Researcher: The target is a bacterial helix-turn-helix protein, possibly just one domain of it, and the site is a helical surface with an adjoining loop. The binder is a nanobody, numbered sequentially along its chain.

Target sequence: MPSTNANKIERSELFNTLFSEAEERNEFHAAGVKIEIAEQIFRMMEKRNMTQADLARKLGKNRAYVSKILKGNTNFTIETLVLIARSLEAEWDFQLVTSC

Starting nanobody: QVQLVESGGALVQPGGSLRLSCAASGFTFDDYLMRWYRQAPGKEREWVAGMYVPNGLTSYEDSVKGRFTISRDDARNTVYLQMNSLKPEDTAVYYCNVDSEDNYWGQGTQVTVSS

Predicted starting complex, target first:
């Protein structure tokens, strides 16, 4: 009786630990992608000689929204990424590549 | 009142180096873009480099990549432009710009690259 409960508890703790470690790795990689997206938006905005207010106006948003984008913590929808690219007269070129 | 003061412009020989400073005062912005522009005689003002100050993202115009480096000193509200391998075509008045709630410009500092 006690051993059955102990085994169930150990499996649950191991599962939660492995799940948490996998989640942390995904969050780390997602953070890198969010920063890269922000960097590409920033570089295109600079190439177009646009202020934050200029881009906000094209997006139908305020300047604070553009500042949020540039901070690099935004998890965009695909539709939002398309709108940003079109506002910058640009297109995304997504490619899935093999890991090292 | 917001003030931007550029300094460090000088006469240098081709291949030389200069560091420009842009000291900002009179504002406490959390997020802003800091940019360098330049204007040569008879030409339109052109963008040179930019930094999104909160996280340090940088971008450079193609002709200055690898030669110019934008950096900052948060404690002094100062942004720098390190210019190396200077060429005669880098001759211009260099302007600092802050893009925040409004746009602010400095008065400019002259850089001359000549033999």
């Amino acid at each position: 009786m006690p051993s059955t409960n102990a085994n169930k508890i150990e499996r649950s703790e191991l599962f939660n630990t492995l799940f948490s470690e996998a989640e942390e790795r995904n969050e780390f990689h997602a953070a890198g992608v969010k920063i890269e997206i922000a960097e590409q938006i920033f570089r295109m905005m600079e190439k177009r000689n646009m202020t934050q207010a200029d881009l906000a106006r094209k997006l139908g948003k305020n300047r604070a929204y553009v500042s949020k984008i540039l901070k690099g913590n935004t998890n965009f929808t695909i539709e939002t990424l398309v709108l940003i690219a079109r506002s910058l007269e640009a297109e995304w070129d997504f490619q899935l590549v093999t890991s090292c | 009142q917001v003030q931007l003061v550029e300094s460090g412009g000088a006469l240098v020989q081709p291949g030389g180096s200069l560091r420009l400073s842009c000291a900002a005062s009179g504002f406490t912005f959390d997020d802003y873009l800091m940019r360098w522009y330049r204007q040569a005689p008879g030409k339109e003002r052109e963008w040179v480099a930019g930094m999104y100050v909160p996280n340090g993202l940088t971008s450079y115009e193609d002709s200055v990549k690898g030669r110019f480096t934008i950096s900052r000193d948060d404690a002094r509200n100062t942004v720098y432009l390190q210019m190396n391998s200077l060429k005669p075509e880098d001759t211009a008045v260099y302007y600092c710009n802050v893009d925040s709630e409004d746009n602010y410009w400095g008065q400019g500092t002259q850089v001359t690259v000549s033999s």

Modeller: Every structure and effect here is predicted, and none comes from measurement. Each step is compared with the baseline, the best design so far.

Researcher: What does Leu57Phe do in the binder's CDR2?

Modeller: Predicted affinity is much higher. Leucine lies against the target's Ala38, Glu39 and Phe42, and phenylalanine keeps these while reaching Ile35. The larger ring probably covers this partly hydrophobic patch better, outweighing a hydrogen bond lost at binder Asn55. Phe57 joins the baseline.

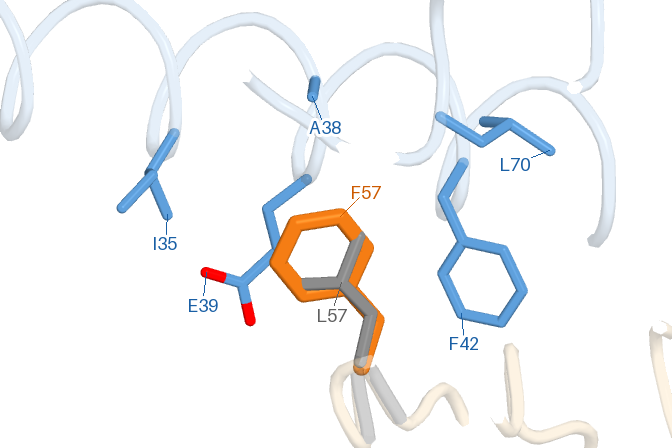
Leu57Phe beside target Ile35, Ala38, Glu39 and Phe42, with the old side chain gray, the new orange and target residues blue. In every panel, a dashed line is a polar contact in that particular model; the text follows the consensus of the predictions, so the two can differ.

Researcher: And Ser100Met, in CDR3?

Modeller: It is far inferior by the score. Serine's backbone hydrogen-bonds to target Arg63, but the variant has no reliable pose. Methionine may be too bulky here, though no contacts are available to confirm that.

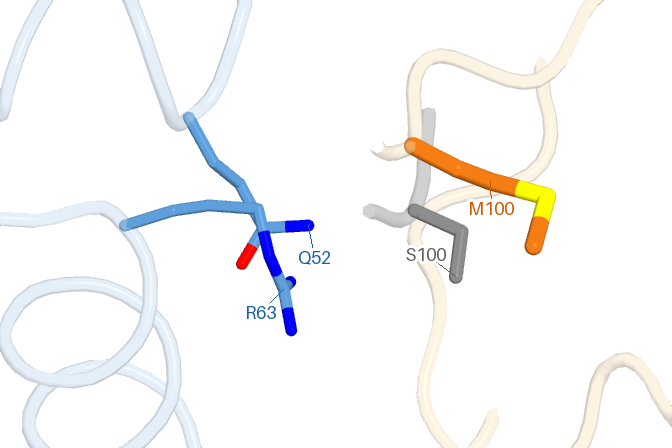
Ser100Met laid onto the earlier pose, near target Gln52 and Arg63.

Researcher: What about Leu33Phe with Arg35Lys, both in CDR1?

Modeller: Predicted affinity is much lower. Phe33 extends beyond leucine's partners, target Phe42 and Gln52, to Met45, Glu46 and Leu70. Lys35 keeps the salt bridge to target Glu46 but loses arginine's hydrogen bond to the Met50 backbone. Either change could be responsible.

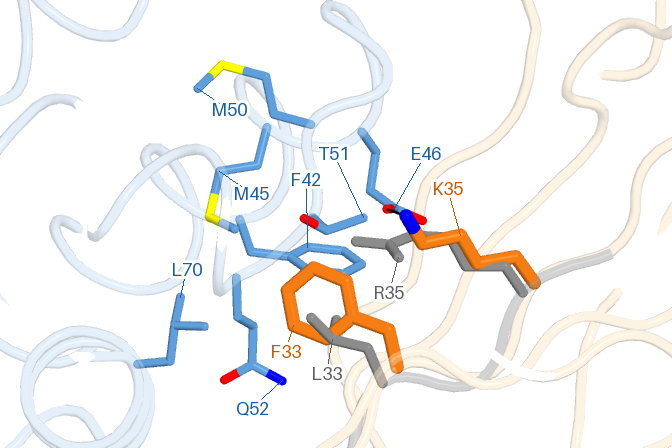
Leu33Phe and Arg35Lys with target Phe42, Glu46 and Met50.

Researcher: Suppose Ser59Asp in CDR2 comes with Asp99Asn in CDR3?

Modeller: The pair is far inferior by the score, and its placement is uncertain. Ser59 normally sits against target Phe42, Arg43 and Glu46, while Asp99 hydrogen-bonds with Gln52. An aspartate near Glu46 might be repelled, but the two effects cannot be separated.

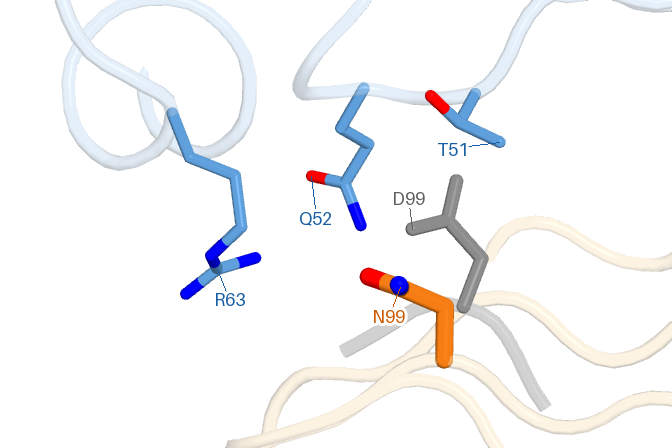
Asp99Asn laid onto the earlier pose, near target Thr51, Gln52 and Arg63.

Researcher: How do Tyr32Thr in CDR1 and Tyr52Phe in CDR2 fare?

Modeller: Together they give higher predicted affinity, and both carry forward. Tyr32 has no stable contact, whereas threonine grazes target Gln52 and Arg63. Phe52 loses tyrosine's hydrogen bond to the target's Ser67 backbone but rests against that residue, retaining Phe42, Leu70 and Lys71. A plain ring may suit those largely nonpolar contacts, though neither change can be credited alone.

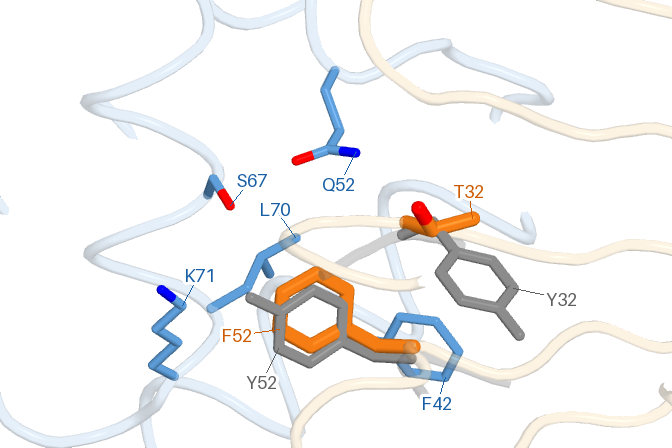
Tyr52Phe and Tyr32Thr with target Phe42, Gln52, Ser67, Leu70 and Lys71.

Researcher: Next, Thr32Pro with Arg35Ile?

Modeller: Predicted affinity is much lower. The pose moves, bringing Pro32 against target Leu70 and Lys71, and binder Asp31 loses its backbone hydrogen bonds. Ile35 makes no lasting contact, so arginine's links to target Glu46 and Met50 disappear. That loss plausibly matters, but proline may also distort the loop.

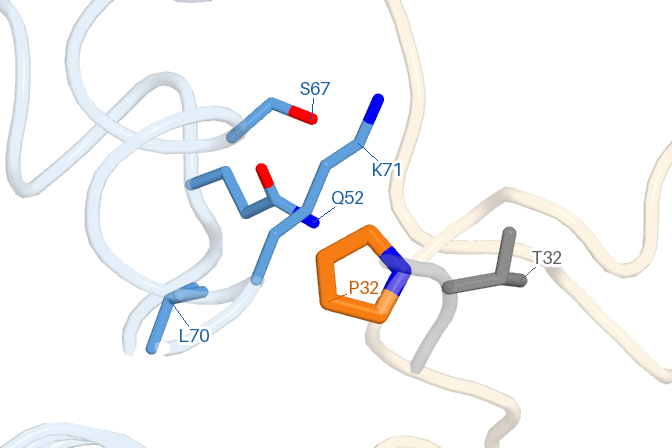
Thr32Pro near target Leu70 and Lys71, with the old binder laid onto the new pose.

Researcher: What happens with Asp31His in CDR1 plus Phe57Leu?

Modeller: By the score, that design is far inferior. Asp31 forms a salt bridge with target Lys71 and hydrogen bonds with Gln52, Arg63 and Ser67. Histidine, lacking the negative charge, keeps only the backbone bond to Gln52. Leu57 gives up target Ile35, reversing the first step, so both changes probably contribute.

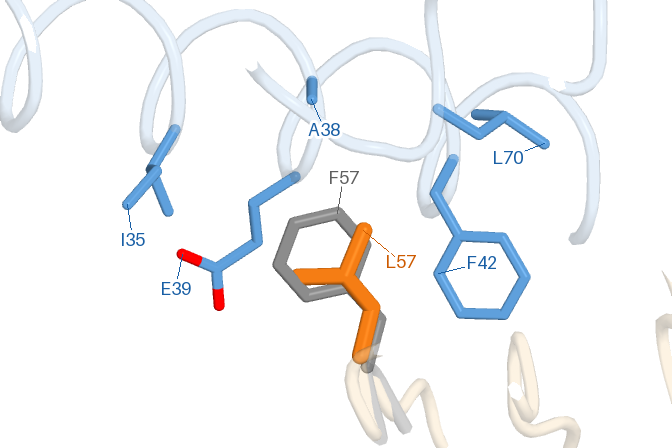
Phe57Leu beside target Ile35, Ala38, Glu39 and Phe42.

Researcher: And Leu33Phe paired with Ser59Asn?

Modeller: Predicted affinity is lower. Leu33 touches only target Phe42 in this baseline, and the ring adds Met45, Glu46, Gln52 and Leu70. Asn59 trades serine's contact with target Glu46 for a hydrogen bond to Arg43, while binder Phe52 leaves target Ser67. The added contacts bring no net benefit, perhaps because they crowd the interface.

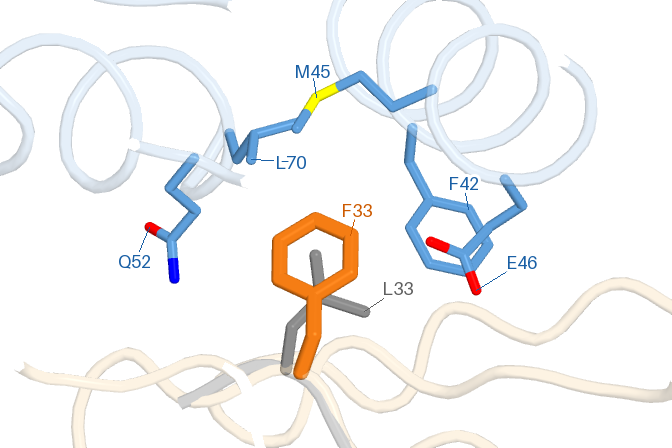
Leu33Phe among target Phe42, Met45, Glu46, Gln52 and Leu70.

Researcher: What about Ser59Pro alone?

Modeller: It comes out far inferior by the score. Serine touches target Phe42 and Glu46, and proline keeps only Phe42. Proline also removes a hydroxyl and a backbone NH, so it may disturb the strand that presents this part of CDR2.

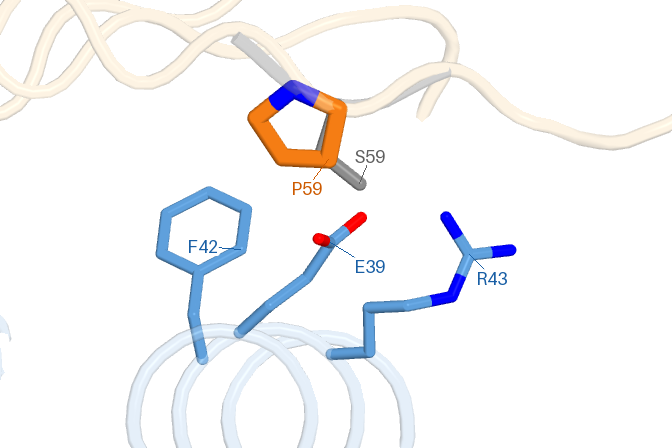
Ser59Pro near target Glu39, Phe42 and Arg43, with the old binder laid onto the new pose.

Researcher: And Leu33Ile?

Modeller: This one is superior by the score and becomes the baseline. Isoleucine keeps target Phe42 and adds Gln52, while binder Thr58 and Ser59 regain contact with target Arg43. The side chain's size is unchanged, so its different branching may let the surfaces settle together better.

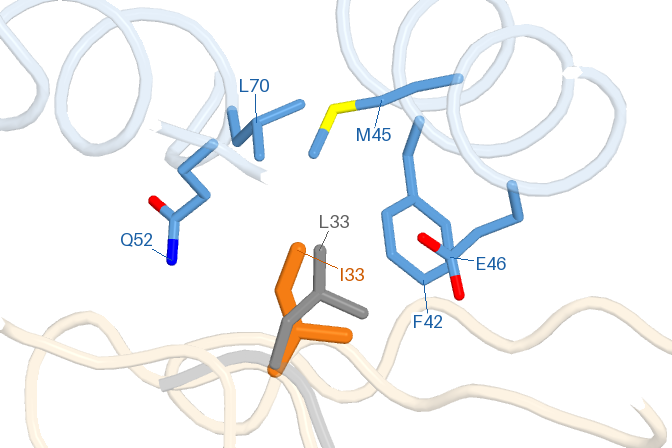
Leu33Ile with target Phe42, Met45, Glu46, Gln52 and Leu70.

Researcher: How does Phe52Leu with Ser59Pro compare?

Modeller: Its predicted affinity is much lower. Leu52 holds target Phe42 and Leu70 but loses the ring's reach to Ser67 and Lys71. Pro59 exchanges target Arg43 and Glu46 for Phe42. Since proline alone is already costly on the previous baseline, leucine's share is unclear.

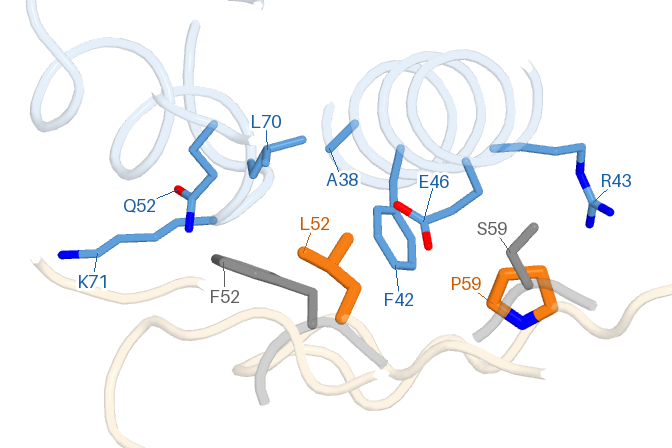
Phe52Leu and Ser59Pro with target Phe42, Arg43, Glu46, Leu70 and Lys71.

Researcher: Then Ile33Glu together with Phe57Met?

Modeller: The result is far inferior by the score. Glu33 loses target Gln52 and brings a negative charge close to Glu46, which is likely repulsive. Met57 touches target Leu70 but gives up Ile35 and Ala38. Binder Arg35 also loses its bond to target Met50. A new salt bridge from binder Asp99 to target Arg63 does not compensate.

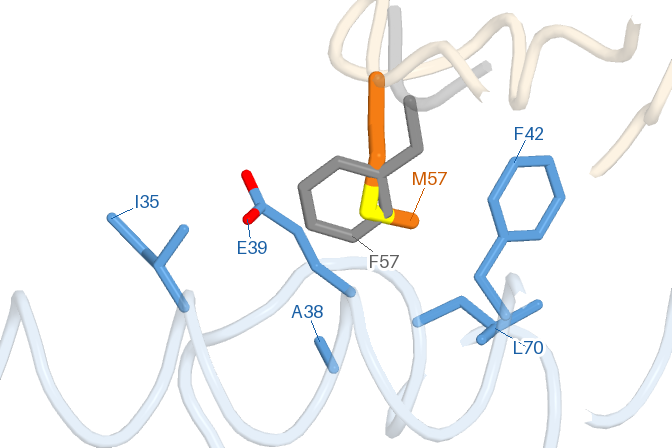
Phe57Met near target Ile35, Ala38, Glu39, Phe42 and Leu70.

Researcher: What does Glu101Gln do in CDR3?

Modeller: Predicted affinity is about the same. Both side chains merely brush target Arg63, which suggests that the charge contributes little at this edge. The baseline keeps glutamate.

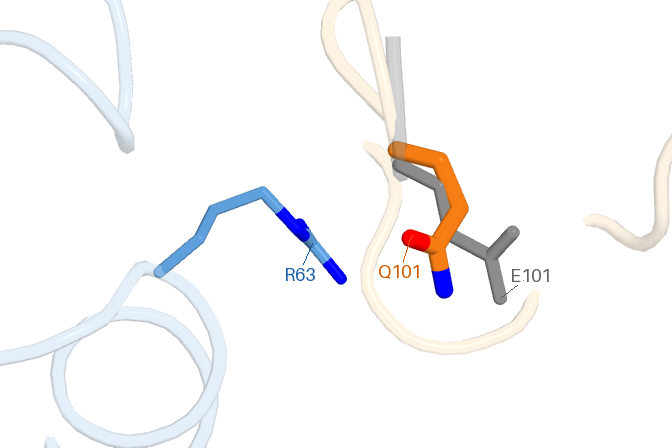
Glu101Gln beside target Arg63.

Researcher: And Asp99Ser?

Modeller: That leaves predicted affinity lower. Asp99 lies against target Thr51 and Gln52, hydrogen-bonding to Gln52 both through its own backbone and to that residue's backbone. Serine keeps only Thr51 and may be too short to secure this arrangement, although binder Ile33 picks up a backbone bond to target Gln52.

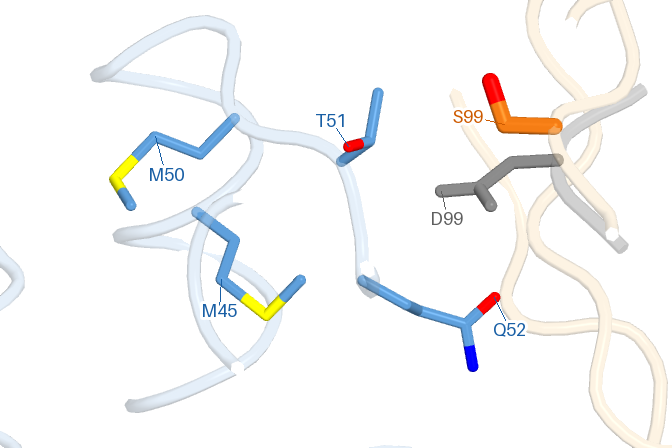
Asp99Ser near target Thr51 and Gln52.

Researcher: What comes of Ile33Trp?

Modeller: The score marks it as far inferior. Tryptophan adds target Met45, Glu46 and Leu70 to isoleucine's contacts, even hydrogen-bonding to Glu46. However, binder Arg35 stops resting against target Glu46, and binder Asp31 loses its bond to target Gln52 and its packing against Ser67. The large ring seems to displace its neighbours.

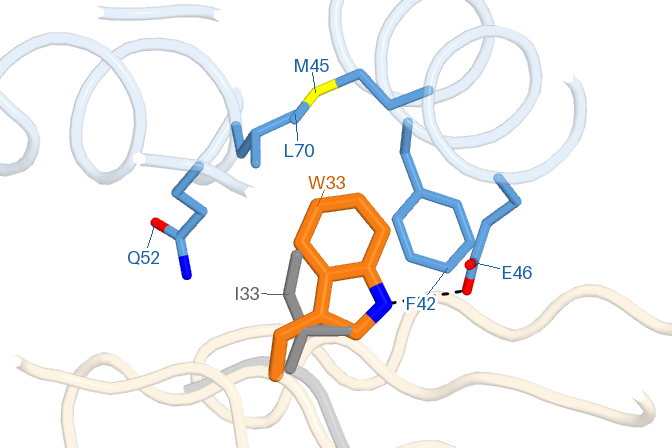
Ile33Trp among target Phe42, Met45, Glu46, Gln52 and Leu70.

Researcher: How about Asp31Pro with Arg35Trp?

Modeller: Predicted affinity is much lower, and no dependable pose emerges. The changes remove the charges that pair with target Lys71 and Glu46, respectively. Losing both salt bridges is a plausible cause, but the individual effects are unknown.

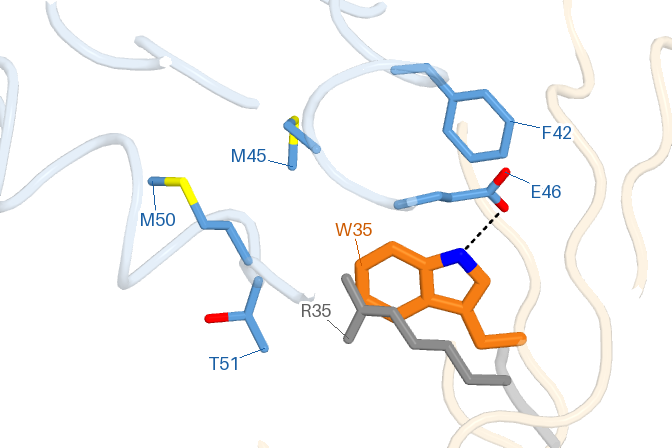
Arg35Trp near target Glu46, Met50 and Thr51.

Researcher: And Ile33Phe by itself?

Modeller: It is inferior by the score. The ring again adds target Met45, Glu46 and Leu70, but binder Asp31, Asn55 and Ser59 each lose an interaction, with target Ser67, Lys71 and Arg43 respectively. Bulk here appears to cost contacts elsewhere, and phenylalanine's penalty is milder than tryptophan's.

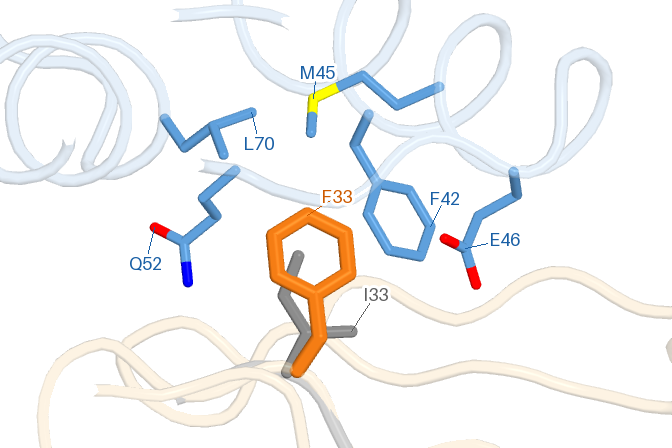
Ile33Phe among target Phe42, Met45, Glu46, Gln52 and Leu70.

Researcher: What about Phe57Arg?

Modeller: With arginine, predicted affinity is lower. It touches target Glu39 and Phe42 but loses Ile35 and Ala38, and no salt bridge to Glu39 appears. Binder Asn55 and Thr58 each lose a hydrogen bond too. This patch seems to prefer a broad nonpolar ring to a charge.

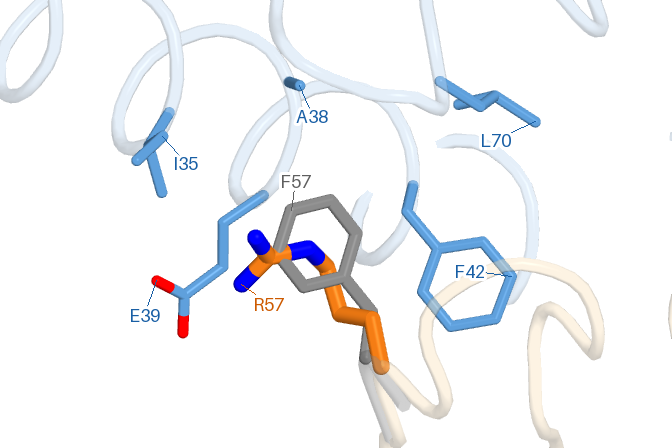
Phe57Arg beside target Ile35, Ala38, Glu39 and Phe42.

Researcher: Which design is best overall?

Modeller: The one carrying Tyr32Thr, Leu33Ile, Tyr52Phe and Leu57Phe. Its predicted affinity is much higher than the starting design's, and its interface is modelled with confidence.

Final nanobody: QVQLVESGGALVQPGGSLRLSCAASGFTFDDTIMRWYRQAPGKEREWVAGMFVPNGFTSYEDSVKGRFTISRDDARNTVYLQMNSLKPEDTAVYYCNVDSEDNYWGQGTQVTVSS

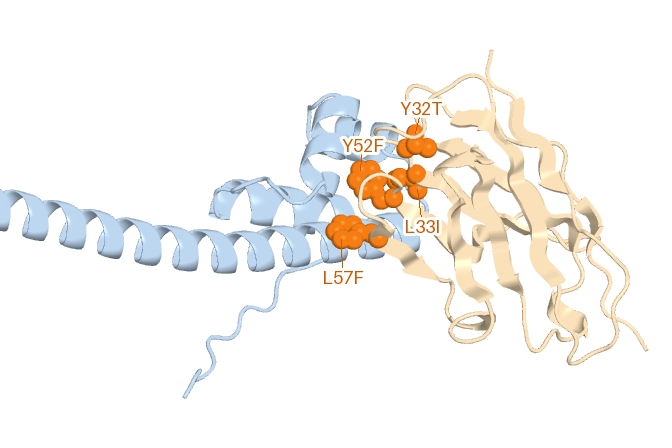
The final complex, with the target pale blue, the binder pale orange and side chains that differ from the start as orange spheres.

Researcher: So what does this target want from a binder?

Modeller: The predictions favor hydrophobic cover around target Phe42. That means phenylalanine at binder position 57, reaching target Ile35, and a compact isoleucine at binder position 33. Binder Phe52 extends the cover to target Leu70 and Lys71, though it only enters together with Thr32.

Around that core, they favor keeping binder Asp31 opposite target Lys71 and binder Arg35 opposite target Glu46, with the caveat that neither is changed alone. Binder Asp99 holds target Gln52, and small serines suit binder positions 59 and 100. The unchanged framework residues Tyr37 and Trp47 hydrogen-bond to target Asn49 and Glu46.

On the binder, the predictions argue against aromatic rings at 33, arginine at 57, proline at 59, serine at 99, methionine at 100 and, less certainly, an acidic side chain near target Glu46. Extra contacts at one position seem to help only when the rest of the interface stays largely in place.